The starting design was an antibody Fv directed at an RNA methyltransferase from Actinomycetes, possibly a single domain of the enzyme. Its heavy chain (HC) made most of the modelled contacts, with the light chain (LC) at the edge.

Target: MVVLDPPRAGAGRKTVEHLSSLGARRIAYVACDPAALARDLAYFRDGGYRVRTLRVFDLFPMTHHVECVAILEPAEKGR

Starting design: VH: QVQLVESGGGVVQPGRSLRLSCAASGFTSDINIDHWVRQTTGKGLEWVAIIVDFINFTYYADSVKGRLTISRDNSKNTLYLQMNSLRVEDTALYYCAREVKDAETGEIVMGIWGQGTMVTVSS VL: DIQMTQSPSTLSASVGDRVTITCRASQSVDDLLAWYQQKPGKAPNLLIYKASTLHSGVPSRFSGSGSGTEFTLTISSLQPDDFATYYCQQDYIRWTFGQGTRVEIK

Here is the predicted structure of the unmutated complex.
Amino acid sequence: MVVLDPPRAGAGRKTVEHLSSLGARRIAYVACDPAALARDLAYFRDGGYRVRTLRVFDLFPMTHHVECVAILEPAEKGR
Amino acid sequence: QVQLVESGGGVVQPGRSLRLSCAASGFTSDINIDHWVRQTTGKGLEWVAIIVDFINFTYYADSVKGRLTISRDNSKNTLYLQMNSLRVEDTALYYCAREVKDAETGEIVMGIWGQGTMVTVSS
Amino acid sequence: DIQMTQSPSTLSASVGDRVTITCRASQSVDDLLAWYQQKPGKAPNLLIYKASTLHSGVPSRFSGSGSGTEFTLTISSLQPDDFATYYCQQDYIRWTFGQGTRVEIK
Repeated sequence: MVVLDPPRAGAGRKTVEHLSSLGARRIAYVACDPAALARDLAYFRDGGYRVRTLRVFDLFPMTHHVECVAILEPAEKGR
Repeated sequence: QVQLVESGGGVVQPGRSLRLSCAASGFTSDINIDHWVRQTTGKGLEWVAIIVDFINFTYYADSVKGRLTISRDNSKNTLYLQMNSLRVEDTALYYCAREVKDAETGEIVMGIWGQGTMVTVSS
Repeated sequence: DIQMTQSPSTLSASVGDRVTITCRASQSVDDLLAWYQQKPGKAPNLLIYKASTLHSGVPSRFSGSGSGTEFTLTISSLQPDDFATYYCQQDYIRWTFGQGTRVEIK
């Protein structure tokens, strides 16, 4: 499993393309910015991954602090 | 070609409510990141709210927290802004905007904007 | 919030002029800065993102530079279509816009 804890701006398209090419069976993505997470998940989908699980913890909305954990896996045909 | 069309603006008295709609047509992005942005002659462009639909996250500018609510109806591909307890300072042209992939780079950017719907709050 | 300050507020120029607009952030936004053009009665139109990347379909006379707290938008040879208001916007932490720079015909 690869664990990704990107900066607030996210990993970005080029980093996600590189990570997708490594062929990891599972990627754990830890994020503190939901918009950056959403962009990176779209890039991972282009790289052949799908979201297996996604959990979002917005425990302190007045502090603008969000914790997101996504587990990604390779997308499989016809399964 | 994606188009965003806002509607629901109008003239209302302070303290009243209004609901804005933003209908998307054409190619629908699988990226569910939408914004409301408003504009006045005095303050220019001011970001209002974001929705990241697939993680059920919404966030608001401090000036509108507790009064305005962003939501989305995916079956209608429509974004909403519910506006309660309106104040004179909420008078603005309201745009919806969508993050989409740049056609040449694939980067996700705020590249699609509607033409806006005018909200006037006055006695 | 990160404050975005543009200069000048208004700029008079002629067709063919080189135009430079400056945007300053109250704290570093790395390269997460966009430039928009807005014409009267129209929505903002994305020109540049990530400080220097041209959005697809934008003419090459537009360019952007900078990182951290200081950014510039340059129009190398002003065209009649370029008389508009220009806004910078950061998306490093949330979304804040500069107050705008109006480019007028001289």

Numbering runs sequentially along each chain, and residues without HC or LC belong to the target. In CDR-H2, HC F54, I55 and F57 covered a hydrophobic patch that included P34, L41, L54 and V56. Salt bridges joined HC D30 to R45, HC E99 to R39, HC K101 to D46 and HC E107 to R13.

Every structure and outcome here was computed, and none was measured in a laboratory. Each round mutated the best design so far, the incumbent, and was judged against it.

In round 1, HC F54A/F57L/T105V pushed predicted binding sharply downward. No reliable pose emerged, so the new contacts were unknown. HC F54 had covered A38, L41 and L54, and HC F57 had covered P34 and V66. Shrinking both plausibly stripped much of the hydrophobic contact, though HC T105V could have contributed.

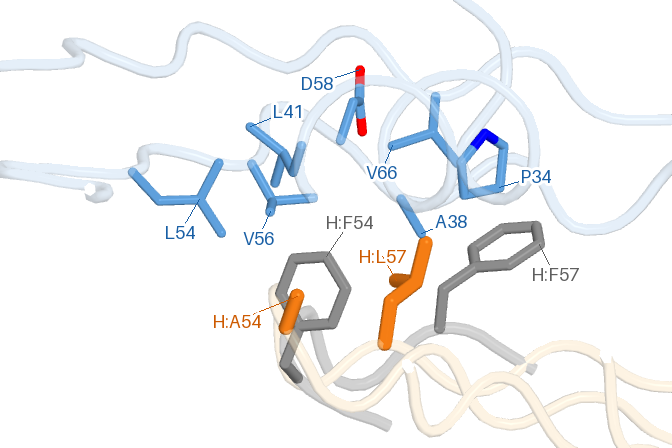
HC F54A/F57L near target P34, A38, L41 and L54, with old side chains gray, new ones orange and target residues blue. Each close-up shows one of several predicted models, with close polar atoms joined by dashes; the discussion ignores those that don't recur across predictions.

In round 2, the HC I31L/D34E/I55V variant bound more favorably than the incumbent in the modelled complex and replaced it. The pose shifted: HC V55 met L41, V51 and L54, where isoleucine had met P34, L54 and V56. HC F54 moved against R45, and HC F57 gained L37. In CDR-H1, HC L31 pressed on A42, which isoleucine had only grazed, while HC E34 made no lasting contact. Better seating seemed likely, but no single mutation could be credited.

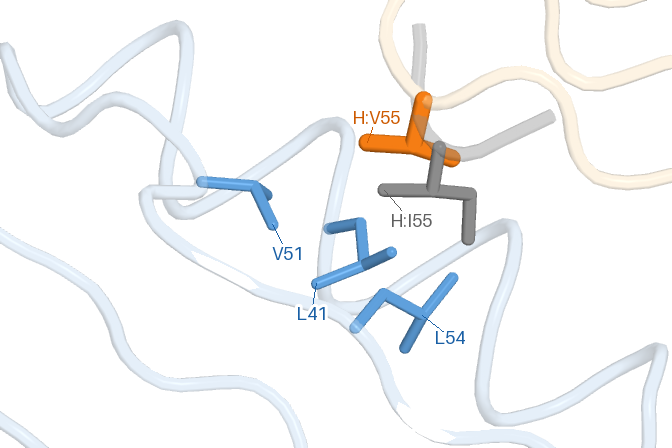
HC I55V with target L41, V51 and L54, the old binder laid onto the new pose.

If HC V52N/I108N and LC I93R were introduced, as in round 3, binding was expected to weaken greatly. Both asparagines largely let go of surfaces their nonpolar predecessors had covered, A38 for HC 52 and A42 and Y43 for HC 108. The backbone hydrogen bond to Y43 also disappeared, and LC R93 put a positive charge beside R8, a probable repulsion.

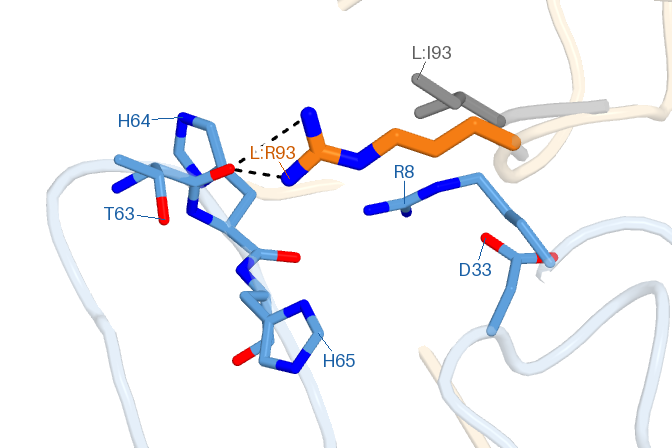
LC I93R near target R8, D33 and H64.

In round 4, HC I108L with LC I93S pushed predicted binding upward, making a new incumbent. In CDR-H3, HC L108 kept the hold on Y43 and traded A42 for R39. In CDR-L3, LC S93 replaced nonpolar contact with a hydrogen bond to R8, and the LC Y92 backbone gained one too. Polar partners may have suited that arginine, although the two mutations were not separated.

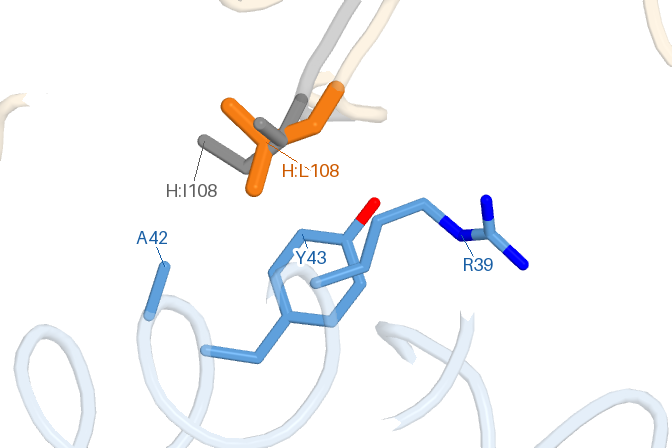
HC I108L with target R39, A42 and Y43.

In round 5, the modelled variant carrying HC I50L/G106D and LC S93D bound less favorably than the incumbent. HC L50 and D106 made fuller contact with A38 and R13, respectively. LC D93 formed a salt bridge with R8 but also approached the negative D33, and HC D30 lost its bridge to R45. Those costs may have outweighed the added contacts.

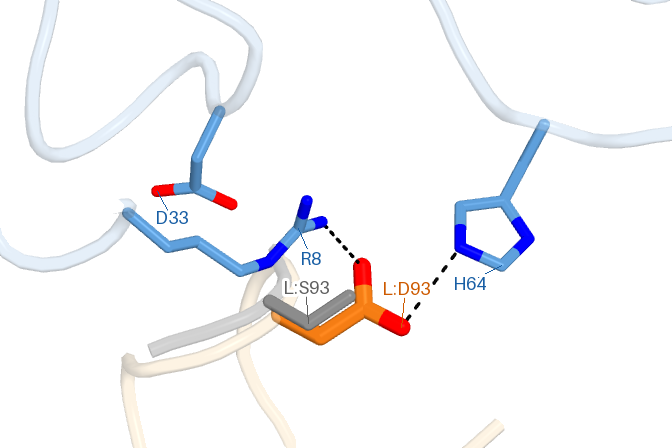
LC S93D near target R8, D33 and H64.

With HC G106Y and LC W95G, round 6 predicted much weaker binding. The tyrosine leaned on R13, but glycine gave up the tryptophan's cover of P34 and A35, and neighboring LC R94 lost D33 and P34. The broad indole ring had probably helped hold CDR-L3 against the target.

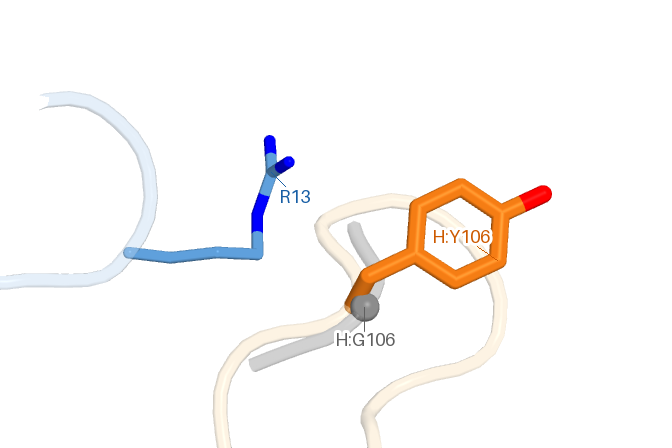
HC G106Y beside target R13.

In round 7, HC D30N/K101I with LC D91Y drove predicted binding far down. The complex could not be placed with confidence. The original residues had formed salt bridges with R45, D46 and R39, respectively, and every replacement was uncharged. Losing that complementarity was a plausible cause, though the individual costs were unknown.

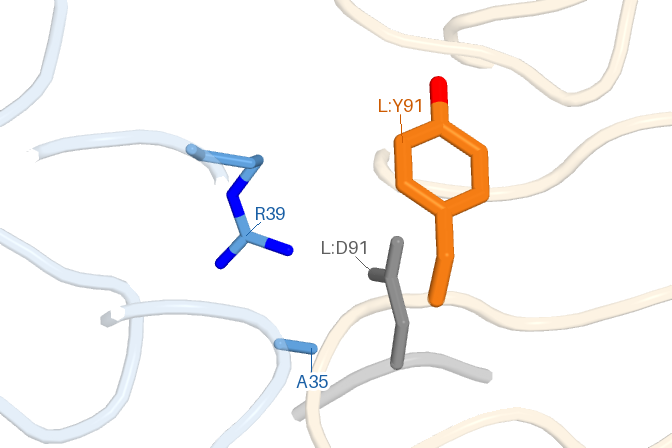
LC D91Y near target A35 and R39.

In round 8, the variant with HC D30E/I33T and LC R94K bound far less favorably in the model. HC E30 kept its charge yet lost R45, suggesting that reach mattered too. HC T33 scarcely met A38, which isoleucine had covered. LC K94 retained the backbone hydrogen bond to D33 but lost P34. Modest chemical changes had loosened several parts of the interface together.

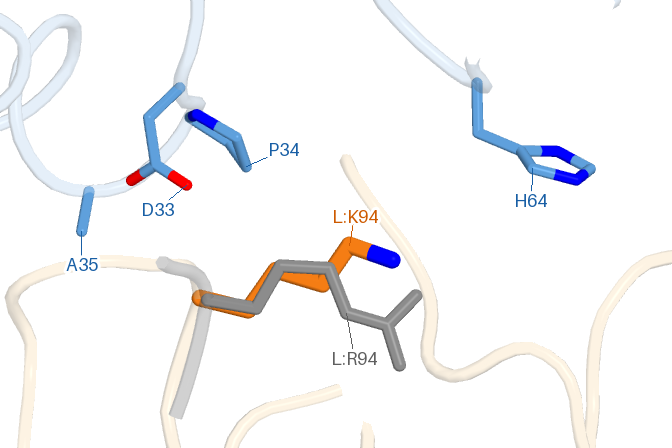
LC R94K near target D33, P34, A35 and H64.

If HC E107F/L108V and LC W95I were introduced, as in round 9, binding was expected to fall steeply. There was no dependable pose to inspect. HC E107 had only brushed R13 and Y43, whereas HC L108 had rested on R39 and Y43, and LC W95 on P34 and A35. Shrinking the latter two was a reasonable suspect.

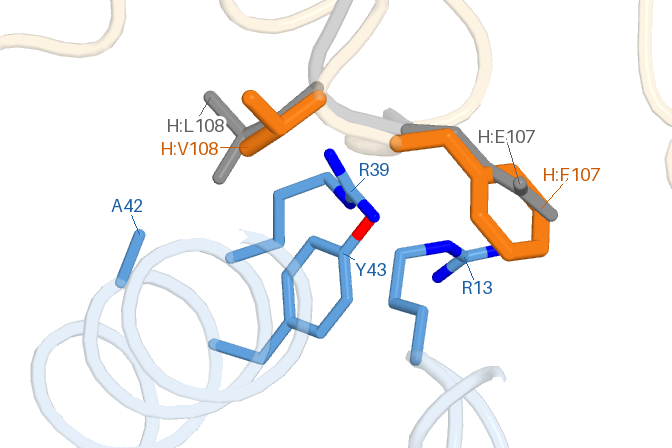
HC E107F/L108V near target R13, R39, A42 and Y43.

In round 10, HC S29D/V109A with LC D30S raised predicted binding and became the incumbent. None of the new residues touched the target steadily, and LC D30 had only skimmed A9. Elsewhere, HC E107 settled on Y43, LC L32 gained R39, and the backbone hydrogen bond to R13 passed from HC T105 to G106. HC I33 lost A38, and HC L108 lost R39. The contacts did not clearly explain the gain.

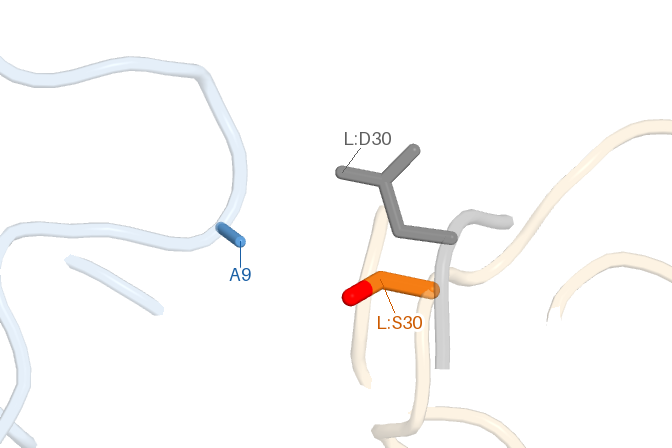
LC D30S near target A9.

In round 11, the modelled variant with HC N56D/Y59F and LC T53S bound about as favorably as the incumbent, which stayed. HC F59 covered P34 and V66 just as tyrosine had, suggesting that the hydroxyl was dispensable. The other two positions were out of steady contact before and after.

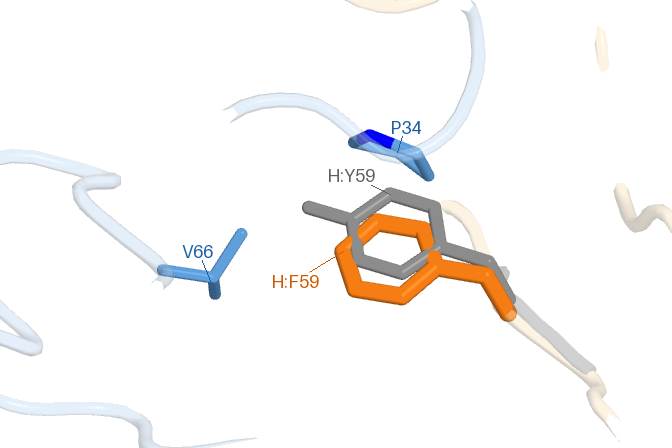
HC Y59F with target P34 and V66.

With HC Y59F/E104K in round 12, binding was expected to stay about the same, and the incumbent remained. The ring again kept its partners, while HC 104 stayed clear of the target with either charge. New hydrogen bonds from LC D1 and R94 to H64 brought no evident net benefit.

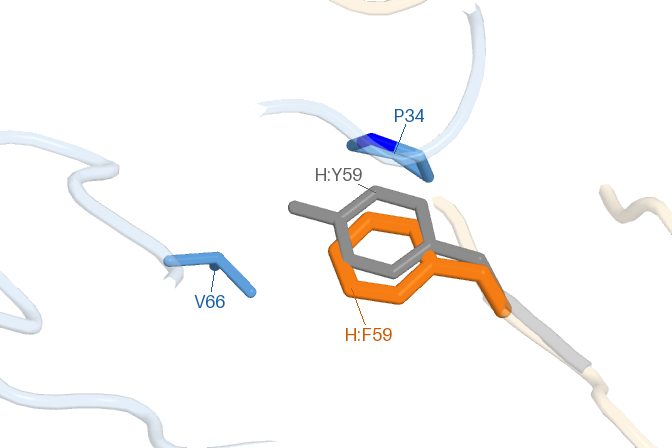
HC Y59F beside target P34 and V66.

In round 13, HC L31A/F57L with LC W95Y sent predicted binding sharply downward. HC A31 lost the leucine's contact with R45. HC F57 had spanned P34, L37, L54 and V56, but leucine only grazed L37 and L54. LC Y95 kept A35 and lost P34. Each replacement was smaller, so reduced coverage was the likely explanation.

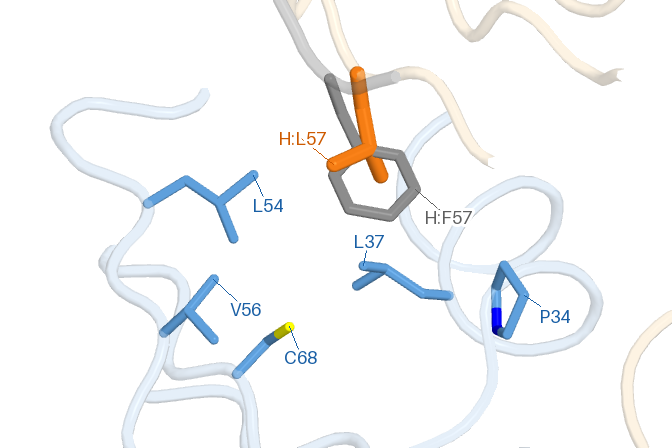
HC F57L near target P34, L37, L54 and V56.

In round 14, the variant with HC Y59F and LC Y92H/S93Q roughly matched the incumbent in the model and was not kept. HC F59 behaved as before, and LC H92 preserved the tyrosine's contacts with R8 and A9. LC Q93 lay against R8, which serine by now only brushed. This edge appeared tolerant of neutral polar side chains.

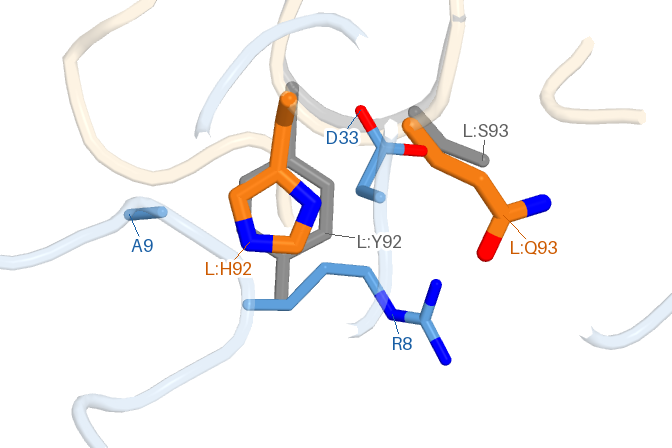
LC Y92H/S93Q near target R8, A9 and D33.

If HC K101M/D102E and LC D91E were introduced, as in round 15, little change in binding was expected, so the incumbent stood. HC M101 exchanged the D46 salt bridge for packing against A42, Y43 and D46, which may have compensated. LC E91 lost the salt bridge to R39 but kept the backbone hydrogen bond. HC 102 remained out of contact.

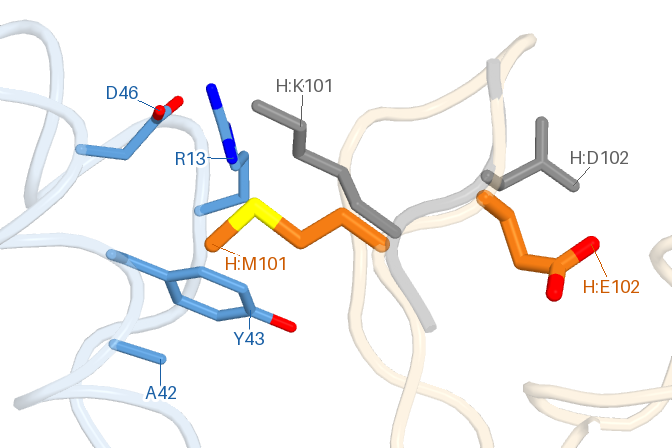
HC K101M/D102E near target A42, Y43 and D46.

In round 16, HC L108F with LC D91E pushed predicted binding far downward. HC F108 touched A42 and Y43 but lacked the leucine's backbone hydrogen bond to Y43, and LC E91 again lost its salt bridge. Since LC D91E had been tolerated in round 15, albeit with different partners, suspicion fell on the bulky ring displacing CDR-H3.

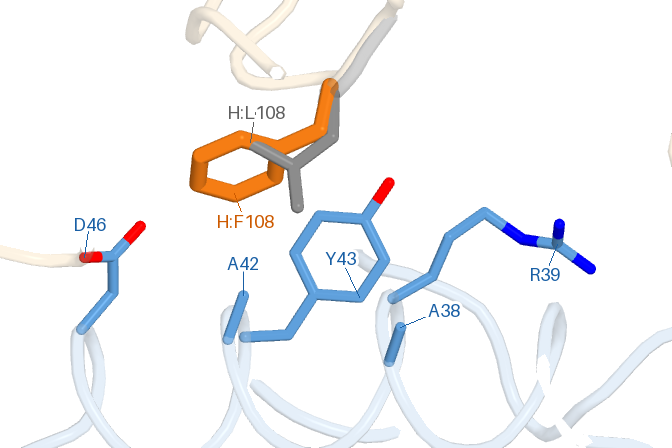
HC L108F near target R39, A42 and Y43.

The best design overall came from round 10 and carried HC S29D/I31L/D34E/I55V/I108L/V109A and LC D30S/I93S. It had a confidently modelled interface and was predicted to bind far better than the start.

Final design: VH: QVQLVESGGGVVQPGRSLRLSCAASGFTDDLNIEHWVRQTTGKGLEWVAIIVDFVNFTYYADSVKGRLTISRDNSKNTLYLQMNSLRVEDTALYYCAREVKDAETGELAMGIWGQGTMVTVSS VL: DIQMTQSPSTLSASVGDRVTITCRASQSVSDLLAWYQQKPGKAPNLLIYKASTLHSGVPSRFSGSGSGTEFTLTISSLQPDDFATYYCQQDYSRWTFGQGTRVEIK

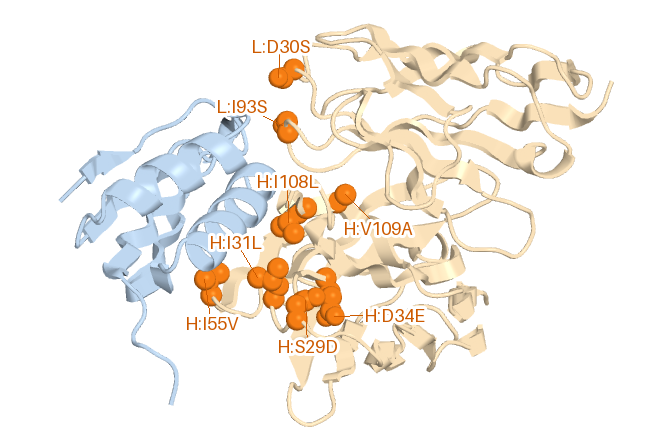
The whole final complex, target pale blue and binder pale orange, with side chains that differ from the start as orange spheres.

For this target, the predictions favored broad hydrophobic cover from P34 along the helix to A42 and across the strand residues V51, L54 and V56. That meant aromatic rings at HC F54 and F57, tryptophan at LC 95, compact valines at HC 52 and 55, and either tyrosine or phenylalanine at HC 59. Leucine suited HC 108, where the backbone bonded to Y43, and LC R94 held D33 and P34.

Around that center, they favored aspartate at HC 30 for R45 and at LC 91 for R39, lysine or methionine at HC 101 near D46, and a neutral polar residue at LC 93 between R8 and D33. They argued against shrinking the large aromatics, charging LC 93, enlarging HC G106, or making HC 108 polar, smaller or aromatic. Since mutations always came in groups, each of these preferences remained an inference.